# Design review: a nanobody against mycobacterial lipoprotein LpqH

Target, LpqH: MVCSTNEGRFSIAVGDMLTGVIVGLEPDASAVHSAGLGTVDGVVLSFTEGAPGNNATATKTGNSYKISGTATGVDNAGQQVSKTFEVDATCP

Starting nanobody, numbered sequentially along the chain: QVQLQESGGGLVQAGGSLRLSCVASGRGASMNFTVWFRQAPGKERKFVAAIDDRGTSYAESVKGRFTISRDNAKNTVHLQMNSLKPEDTAVYYCHSYDYYNVGERWGKGTQVTVSS

Modelled complex:
């Protein structure tokens, strides 16, 4: 996993480059702003703060983050789908 | 530093076409997972289309009219918008995740106005 700040934006990446999840959040875990899950079972899924049906929260203990929420996407029939997600990471 | 820049918006008559671009600049930049959103005044930001290495997705309201594509050599994602309708009027934003530099970024938005 990788923890990074680019242009003042804190992100956590877990997984590899083909199946990884990137989460944008506050460094103190006070808010989660985005999470890119990518294509999961043929549906491109993401969490975006403020979007309908999207939610996420995070807690921080020391340098460890627990992030959970609901991401959404649109399937081939045009229907919105939801999927819960969890990310556990420890930043160096 | 990686920055996103949208372009291609403007004023067009109903039935017309526009091609939006979202370009990532900066050394080593990539656009591994990119989403187009749109937001009309006083409305929620809404999903339009998304692309990653494995697939594409479209909101029902644009399916068959809009096409998202990616040009990795130019670090650019495009949104081809055909058969435009007045209800497509909005500011269009791109949001992209970069797996190499580990980050996510929003563009500043580009205005699309479709007149009847």
């Amino acid at each position: 996993m990788v923890c990074s700040t680019n242009e003042g934006r804190f992100s956590i990446a877990v997984g590899d480059m083909l199946t990884g999840v990137i989460v944008g959040l506050e460094p103190d875990a006070s808010a989660v702003h985005s999470a890119g899950l990518g294509t999961v079972d043929g549906v491109v899924l993401s969490f975006t703060e403020g979007a309908p049906g999207n939610n996420a929260t995070a807690t921080k203990t020391g340098n460890s983050y627990k992030i959970s929420g609901t991401a959404t996407g649109v399937d081939n029939a045009g229907q919105q789908v939801s999927k819960t997600f969890e990310v556990d990471a420890t930043c160096p | 530093q990686v920055q996103l820049q949208e372009s291609g918006g403007g004023l067009v008559q109903a039935g017309g076409s526009l091609r939006l671009s979202c370009v990532a600049s900066g050394r080593g930049a990539s656009m591994n997972f990119t989403v187009w959103f749109r937001q009309a005044p006083g409305k929620e930001r809404k999903f339009v289309a998304a692309i990653d290495d494995r697939g594409t997705s479209y909101a029902e309201s644009v399916k068959g009219r809009f096409t998202i594509s990616r040009d990795n050599a130019k670090n650019t994602v495009h949104l081809q918008m055909n058969s435009l309708k007045p209800e497509d009027t909005a500011v269009y934003y791109c949001h992209s995740y970069d797996y190499y530099n580990v980050g996510e970024r929003w563009g500043k938005g580009t205005q699309v106005t479709v007149s009847s």

All structures and binding effects here are computed rather than measured, and may be mistaken.

## Step 1: G55N+Y97H+Y99F

With G55N+Y97H+Y99F, predicted affinity falls sharply, and the starting design remains the parent sequence. In its CDR3, Y97 hydrogen-bonds to the backbone of target A35 and G36, while Y99 meets target M17 and I22. Binder G55, in CDR2, only grazes the surface. The variant cannot be placed reliably, but histidine may be too short to reproduce the Y97 bonds.

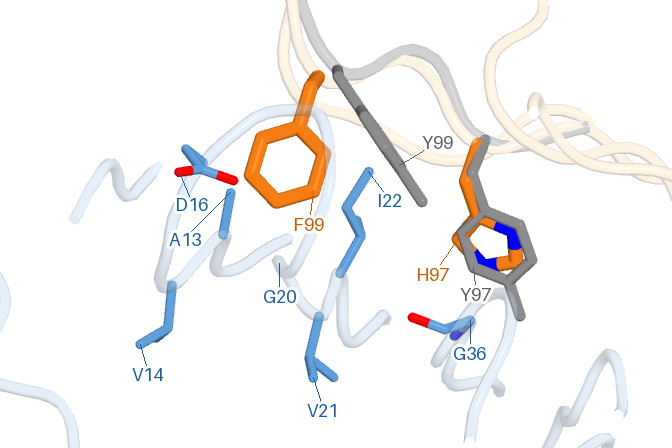
Y97H+Y99F near target I22 and G36, with old side chains gray, new ones orange and target residues blue. In every panel, a dashed line is a polar contact in that particular model; the text goes by what most predictions agree on, which may be fewer bonds.

## Step 2: Y97W+Y99S+Y100H

Y97W+Y99S+Y100H is predicted to be strongly deleterious. Binder W97 reaches target S46 and hydrogen-bonds to S34, but gives up the backbone bonds to A35 and G36. Binder S99 and H100 both lose target M17. New contacts elsewhere apparently cannot repay the missing bonds and aromatic surface.

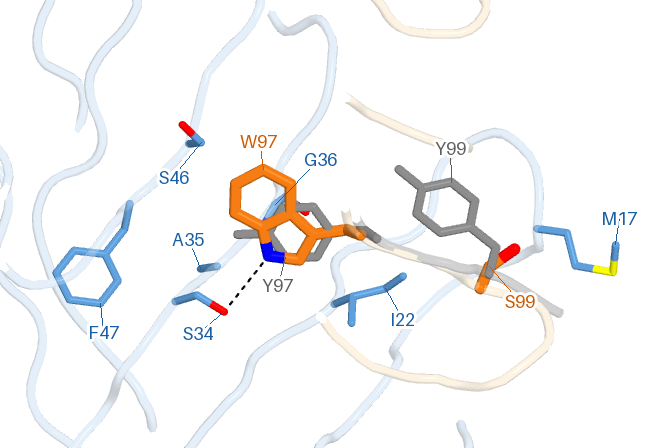
Y97W+Y99S beside target M17, I22, S34 and S46.

## Step 3: Y97W+Y99F+V102I

The Y97W+Y99F+V102I variant is expected to be a weaker binder. Binder W97 again lacks the backbone bonds, although F99 keeps target M17 and I22 and adds G20. Binder I102 retains valine's nonpolar contacts but loses its backbone bond to target S4, and binder D52 loses packing against target G38 and T39. Extra bulk seems a poor substitute for hydrogen bonds here.

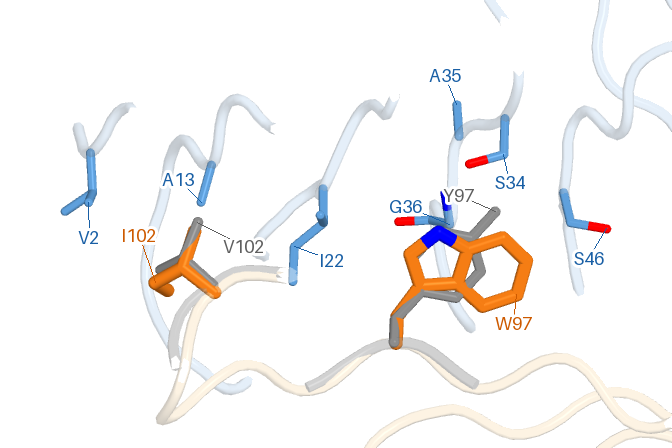
Y97W+V102I with target V2, A13, A35 and G36.

## Step 4: D52H+T56Q+A59V

Predicted affinity drops steeply with the CDR2 swaps D52H+T56Q+A59V. Binder D52 hydrogen-bonds to both the backbone and side chain of target T39, whereas binder T56 and A59 are peripheral. No dependable complex emerges, but replacing that compact carboxylate with a ring is a plausible cause.

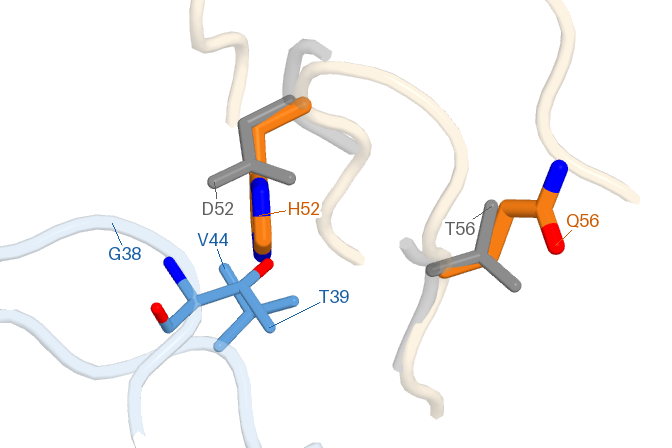
D52H+T56Q overlaid on the parent pose, near target T39 and V44.

## Step 5: A50H+Y100F

A50H+Y100F is expected to give a much weaker binder. The methyl group of binder A50, in CDR2, rests against target V44, and binder Y100 meets target M17. The new binding geometry is uncertain. Since phenylalanine preserves the aromatic ring, crowding by histidine seems the likelier problem.

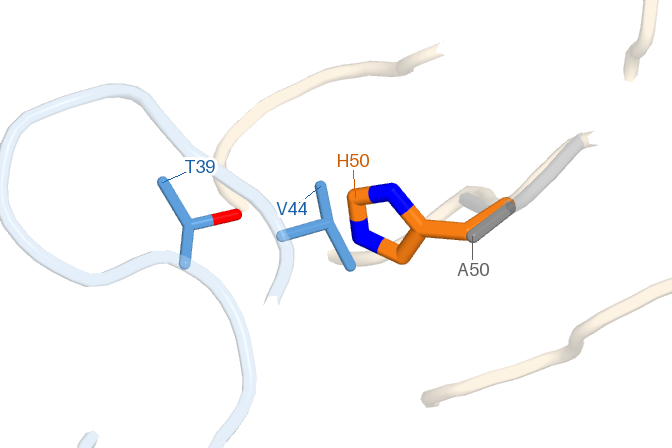
A50H overlaid on the parent pose, beside target T39 and V44.

## Step 6: A50L+N101Y+G103R

Together, A50L+N101Y+G103R are predicted to be highly deleterious. In the parent sequence, A50 meets target V44, the N101 backbone bonds to target N6, and G103 skims target N6, S11 and I22. Each swap adds bulk that may obstruct this close approach, though the variant's own contacts are unresolved.

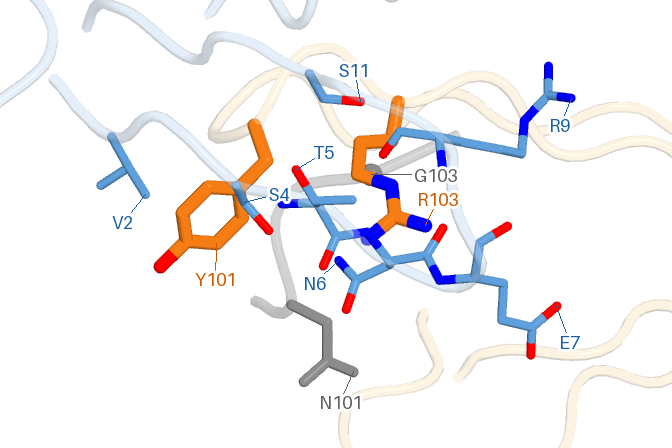
N101Y+G103R superimposed on the parent pose, near target S4, N6 and S11.

## Step 7: G103E+E104K

After G103E+E104K, predicted affinity falls far below that of the parent sequence. Binder E104 forms a salt bridge and a backbone hydrogen bond with target R9. Lysine would put like charges together, and glutamate could crowd position 103. Both explanations are inferences, as the variant has no trustworthy placement.

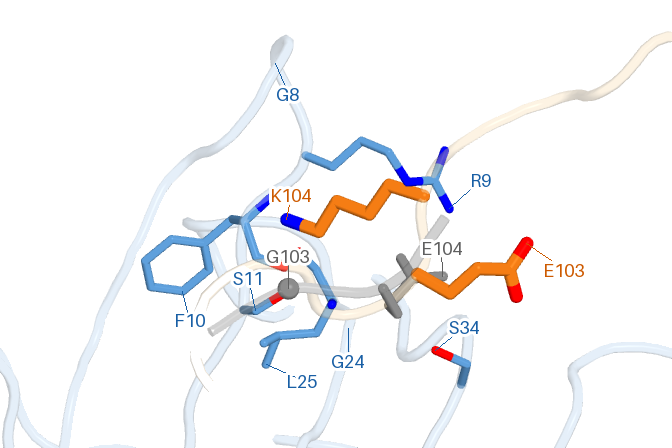
G103E+E104K laid onto the parent pose, beside target R9, S11 and G24.

## Step 8: F33Y+Y97W

F33Y+Y97W is expected to make a far weaker binder. In CDR1, F33 lies across target G36, G38 and V44 to S46. Tyrosine bonds to the backbone of target G20 but leaves the V44 stretch, perhaps because its hydroxyl needs a polar partner. Binder W97 again exchanges the backbone bonds for a bond to target S34.

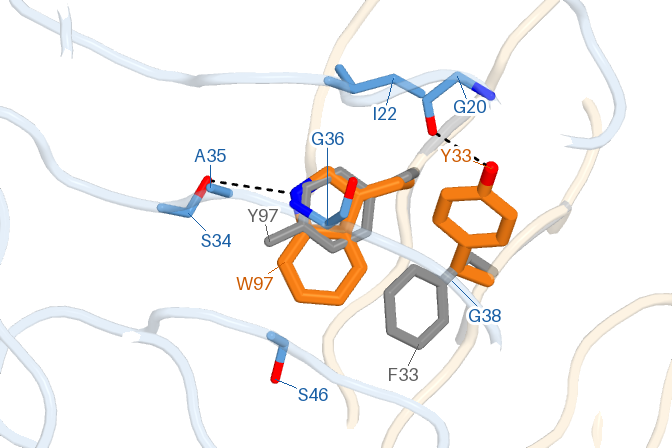
F33Y+Y97W among target G20, S34, G36 and G38.

## Step 9: F33L+T56Y

With F33L+T56Y, predicted affinity rises, and this variant becomes the parent sequence. Binder L33 keeps target G36, G38 and V44 but releases L45 and S46. Binder Y56, like threonine, only brushes target V44. Elsewhere, binder S57 loses target V44, and binder V102 loses its bond to target S4. These losses do not explain the gain, though leucine may sit more comfortably on the glycine-rich strand.

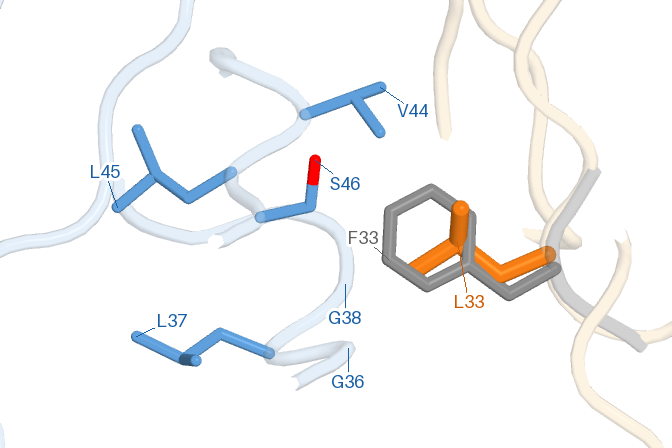
F33L against target G36, G38 and V44.

## Step 10: G55A+Y56L+Y99W

G55A+Y56L+Y99W is predicted to be beneficial, and all three swaps join the parent sequence. Where binder Y99 touched only target I22, W99 spreads over A13, G15, D16, M17 and G20 to I22. Binder A55 trades a backbone bond to target T39 for packing, while binder L56 stays peripheral and R54 gains a bond to the target L18 backbone. The broad indole covering this target loop plausibly contributes, but its effect is not isolated.

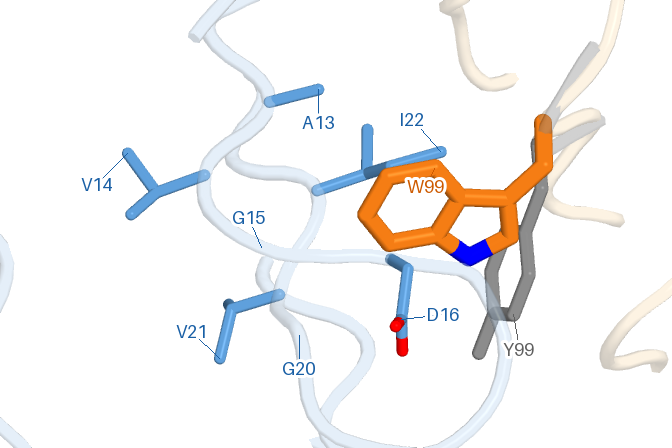
Y99W beside target A13, G15, D16, G20 and I22.

## Step 11: L33V+A50G+G103A

Predicted affinity falls heavily with L33V+A50G+G103A. Binder V33 keeps only target G38, and binder G50 scarcely reaches target V44. Binder A103 now touches target N6, while binder R54 loses its bonds to the target L18 and T39 backbones. Trimming positions 33 and 50 probably leaves target V44 poorly covered.

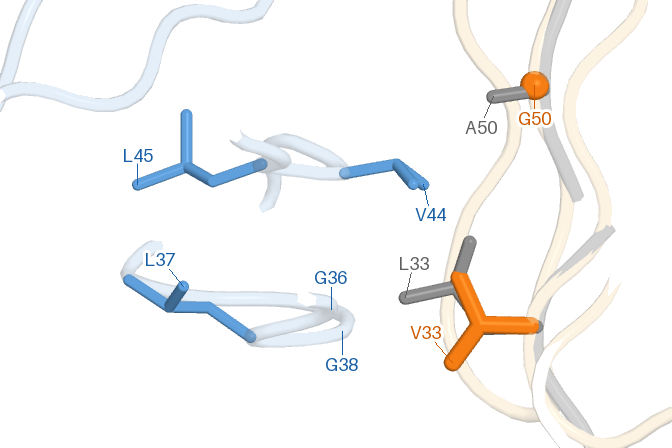
L33V+A50G facing target G36, G38 and V44.

## Step 12: Y58L+Y97H+V102E

A much weaker binder is expected from Y58L+Y97H+V102E. Binder Y58 is marginal to the interface, but V102 nestles among target V2, S4 and A13. The complex cannot be modelled with confidence. Burying glutamate in that largely nonpolar patch could be costly, as could losing the tyrosine bonds at binder position 97.

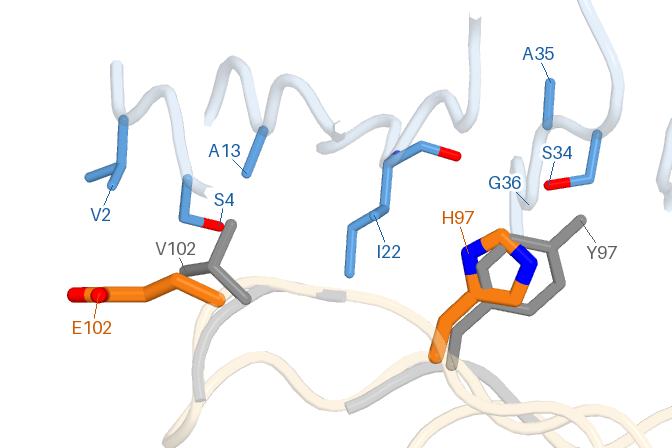
Y97H+V102E near target V2, A13, A35 and G36.

## Step 13: D52N+R105K

D52N+R105K is predicted to be severely deleterious. Binder N52 still bonds to the side chain of target T39 but no longer to its backbone, and binder L33 loses target G38 and V44. Lysine at 105, like arginine, hardly engages target R9. This suggests that the carboxylate, with both oxygens able to accept hydrogen bonds, helps seat the neighbouring binder loops.

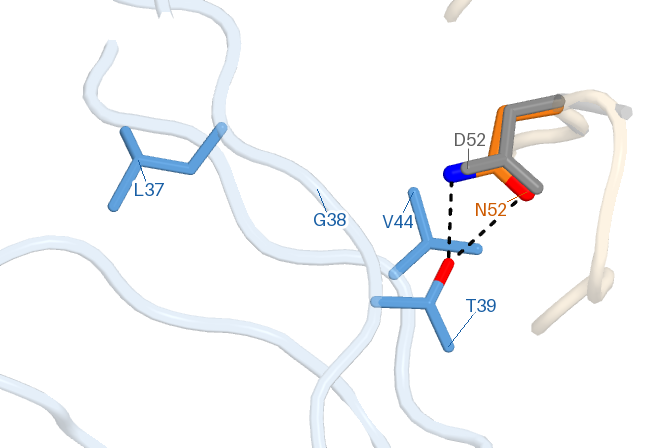
D52N next to target G38, T39 and V44.

## Step 14: L33F+A59G

For L33F+A59G, predicted affinity falls. Binder F33 recovers target L45 and S46, while G59 loses alanine's faint contact with target V74. As in step 9, the leucine design fares better despite its smaller footprint, although each comparison includes a second swap.

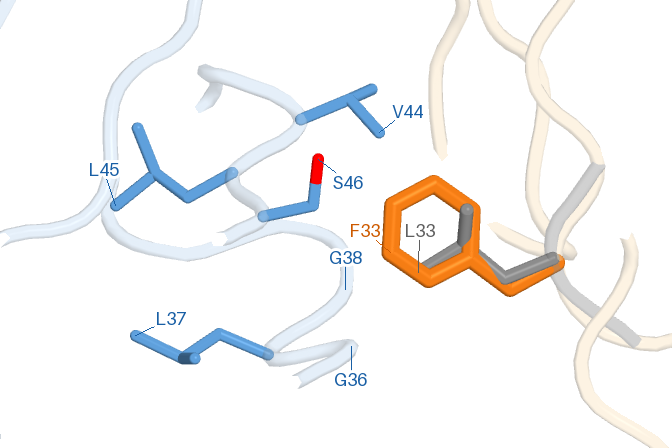
L33F over target G36, V44, L45 and S46.

## Step 15: N32L+L33Y+A50M

The N32L+L33Y+A50M variant is expected to bind far more weakly. Binder N32 lies against target M17, while binder L33 and A50 share target V44. Enlarging both could overfill that space, but the modelled arrangement is too uncertain to show it.

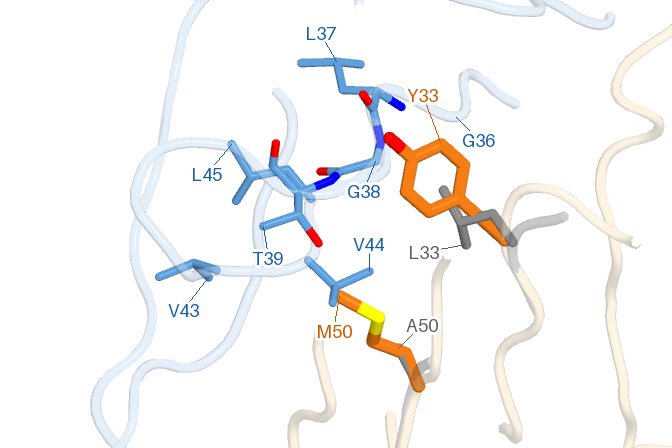
L33Y+A50M overlaid on the parent pose, near target G36, G38 and V44.

## Step 16: V102P+G103K

V102P+G103K brings a large fall in predicted affinity. Binder P102 keeps only target A13, losing the backbone bonds to S4 and N6. Proline lacks an amide hydrogen and restricts the backbone, so it probably disrupts pairing with this strand. Binder K103 touches target N6, while binder L33 and Y97 both shed contacts.

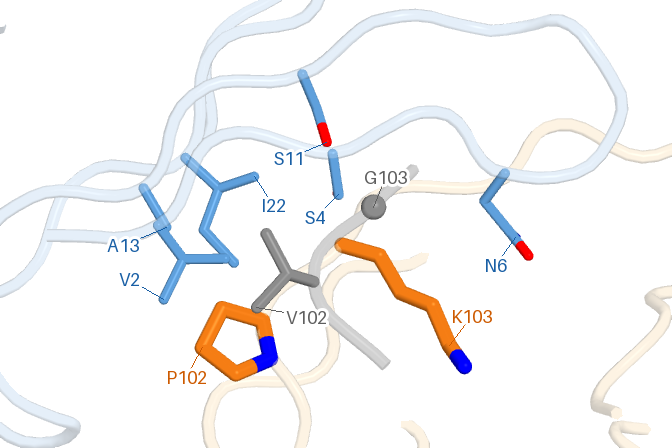
V102P+G103K along target S4, N6 and A13.

## Step 17: W99Y+V102I+G103R

W99Y+V102I+G103R is predicted to be strongly deleterious. Binder Y99 retreats to target I22 alone, and binder I102 loses target V2 and the bond to S4. Binder R103 meets target N6 as neighbouring E104 leaves target G24. Reduced loop coverage and crowding may both contribute.

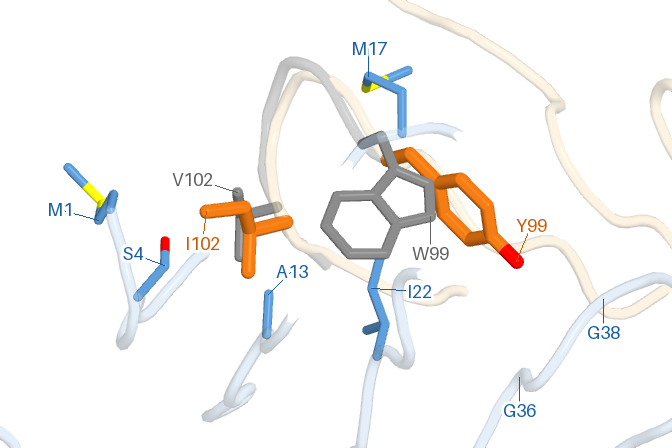
W99Y+V102I with target S4, A13, M17 and I22.

## Step 18: A50L+D52S

With A50L+D52S, predicted affinity falls sharply. The variant's contacts cannot be assigned reliably. Leucine may crowd target V44, and serine is unlikely to match aspartate's hydrogen bonding to target T39.

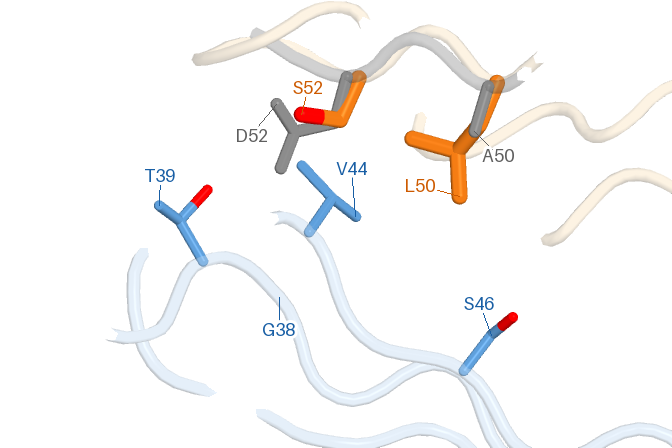
A50L+D52S superimposed on the parent pose, beside target T39 and V44.

## The best design and what LpqH wants

The best design comes from step 10. It carries F33L+G55A+T56L+Y99W relative to the start and is expected to be a much stronger binder.

Final sequence: QVQLQESGGGLVQAGGSLRLSCVASGRGASMNLTVWFRQAPGKERKFVAAIDDRALSYAESVKGRFTISRDNAKNTVHLQMNSLKPEDTAVYYCHSYDWYNVGERWGKGTQVTVSS

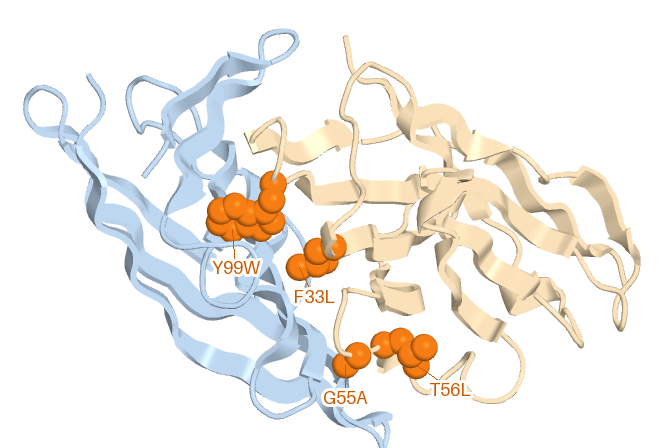
The final complex, with the target pale blue, the binder pale orange and changed side chains as orange spheres.

The predictions favor a CDR3 that keeps its polar anchors: Y97 bonding to the backbone of target A35 and G36, the N101 and V102 backbones pairing with the target strand at S4 and N6, and acidic E104 facing target R9. They also favor compact, nonpolar valine at binder position 102, glycine at 103, and tryptophan at 99 to cover the target loop around M17.

In the other binder loops, they favor D52 for target T39, with medium-sized L33 and small A50 around target V44. Binder position 56 makes little contact and appears tolerant. Framework F37 and W106 meet target T48, and framework F47 meets target V74, but these are untested.

The predictions argue against added bulk at binder positions 50 and 103, charge or proline at 102, charge reversal at 104, and replacing D52 or Y97. Every step combines swaps, so each single-position preference remains an inference.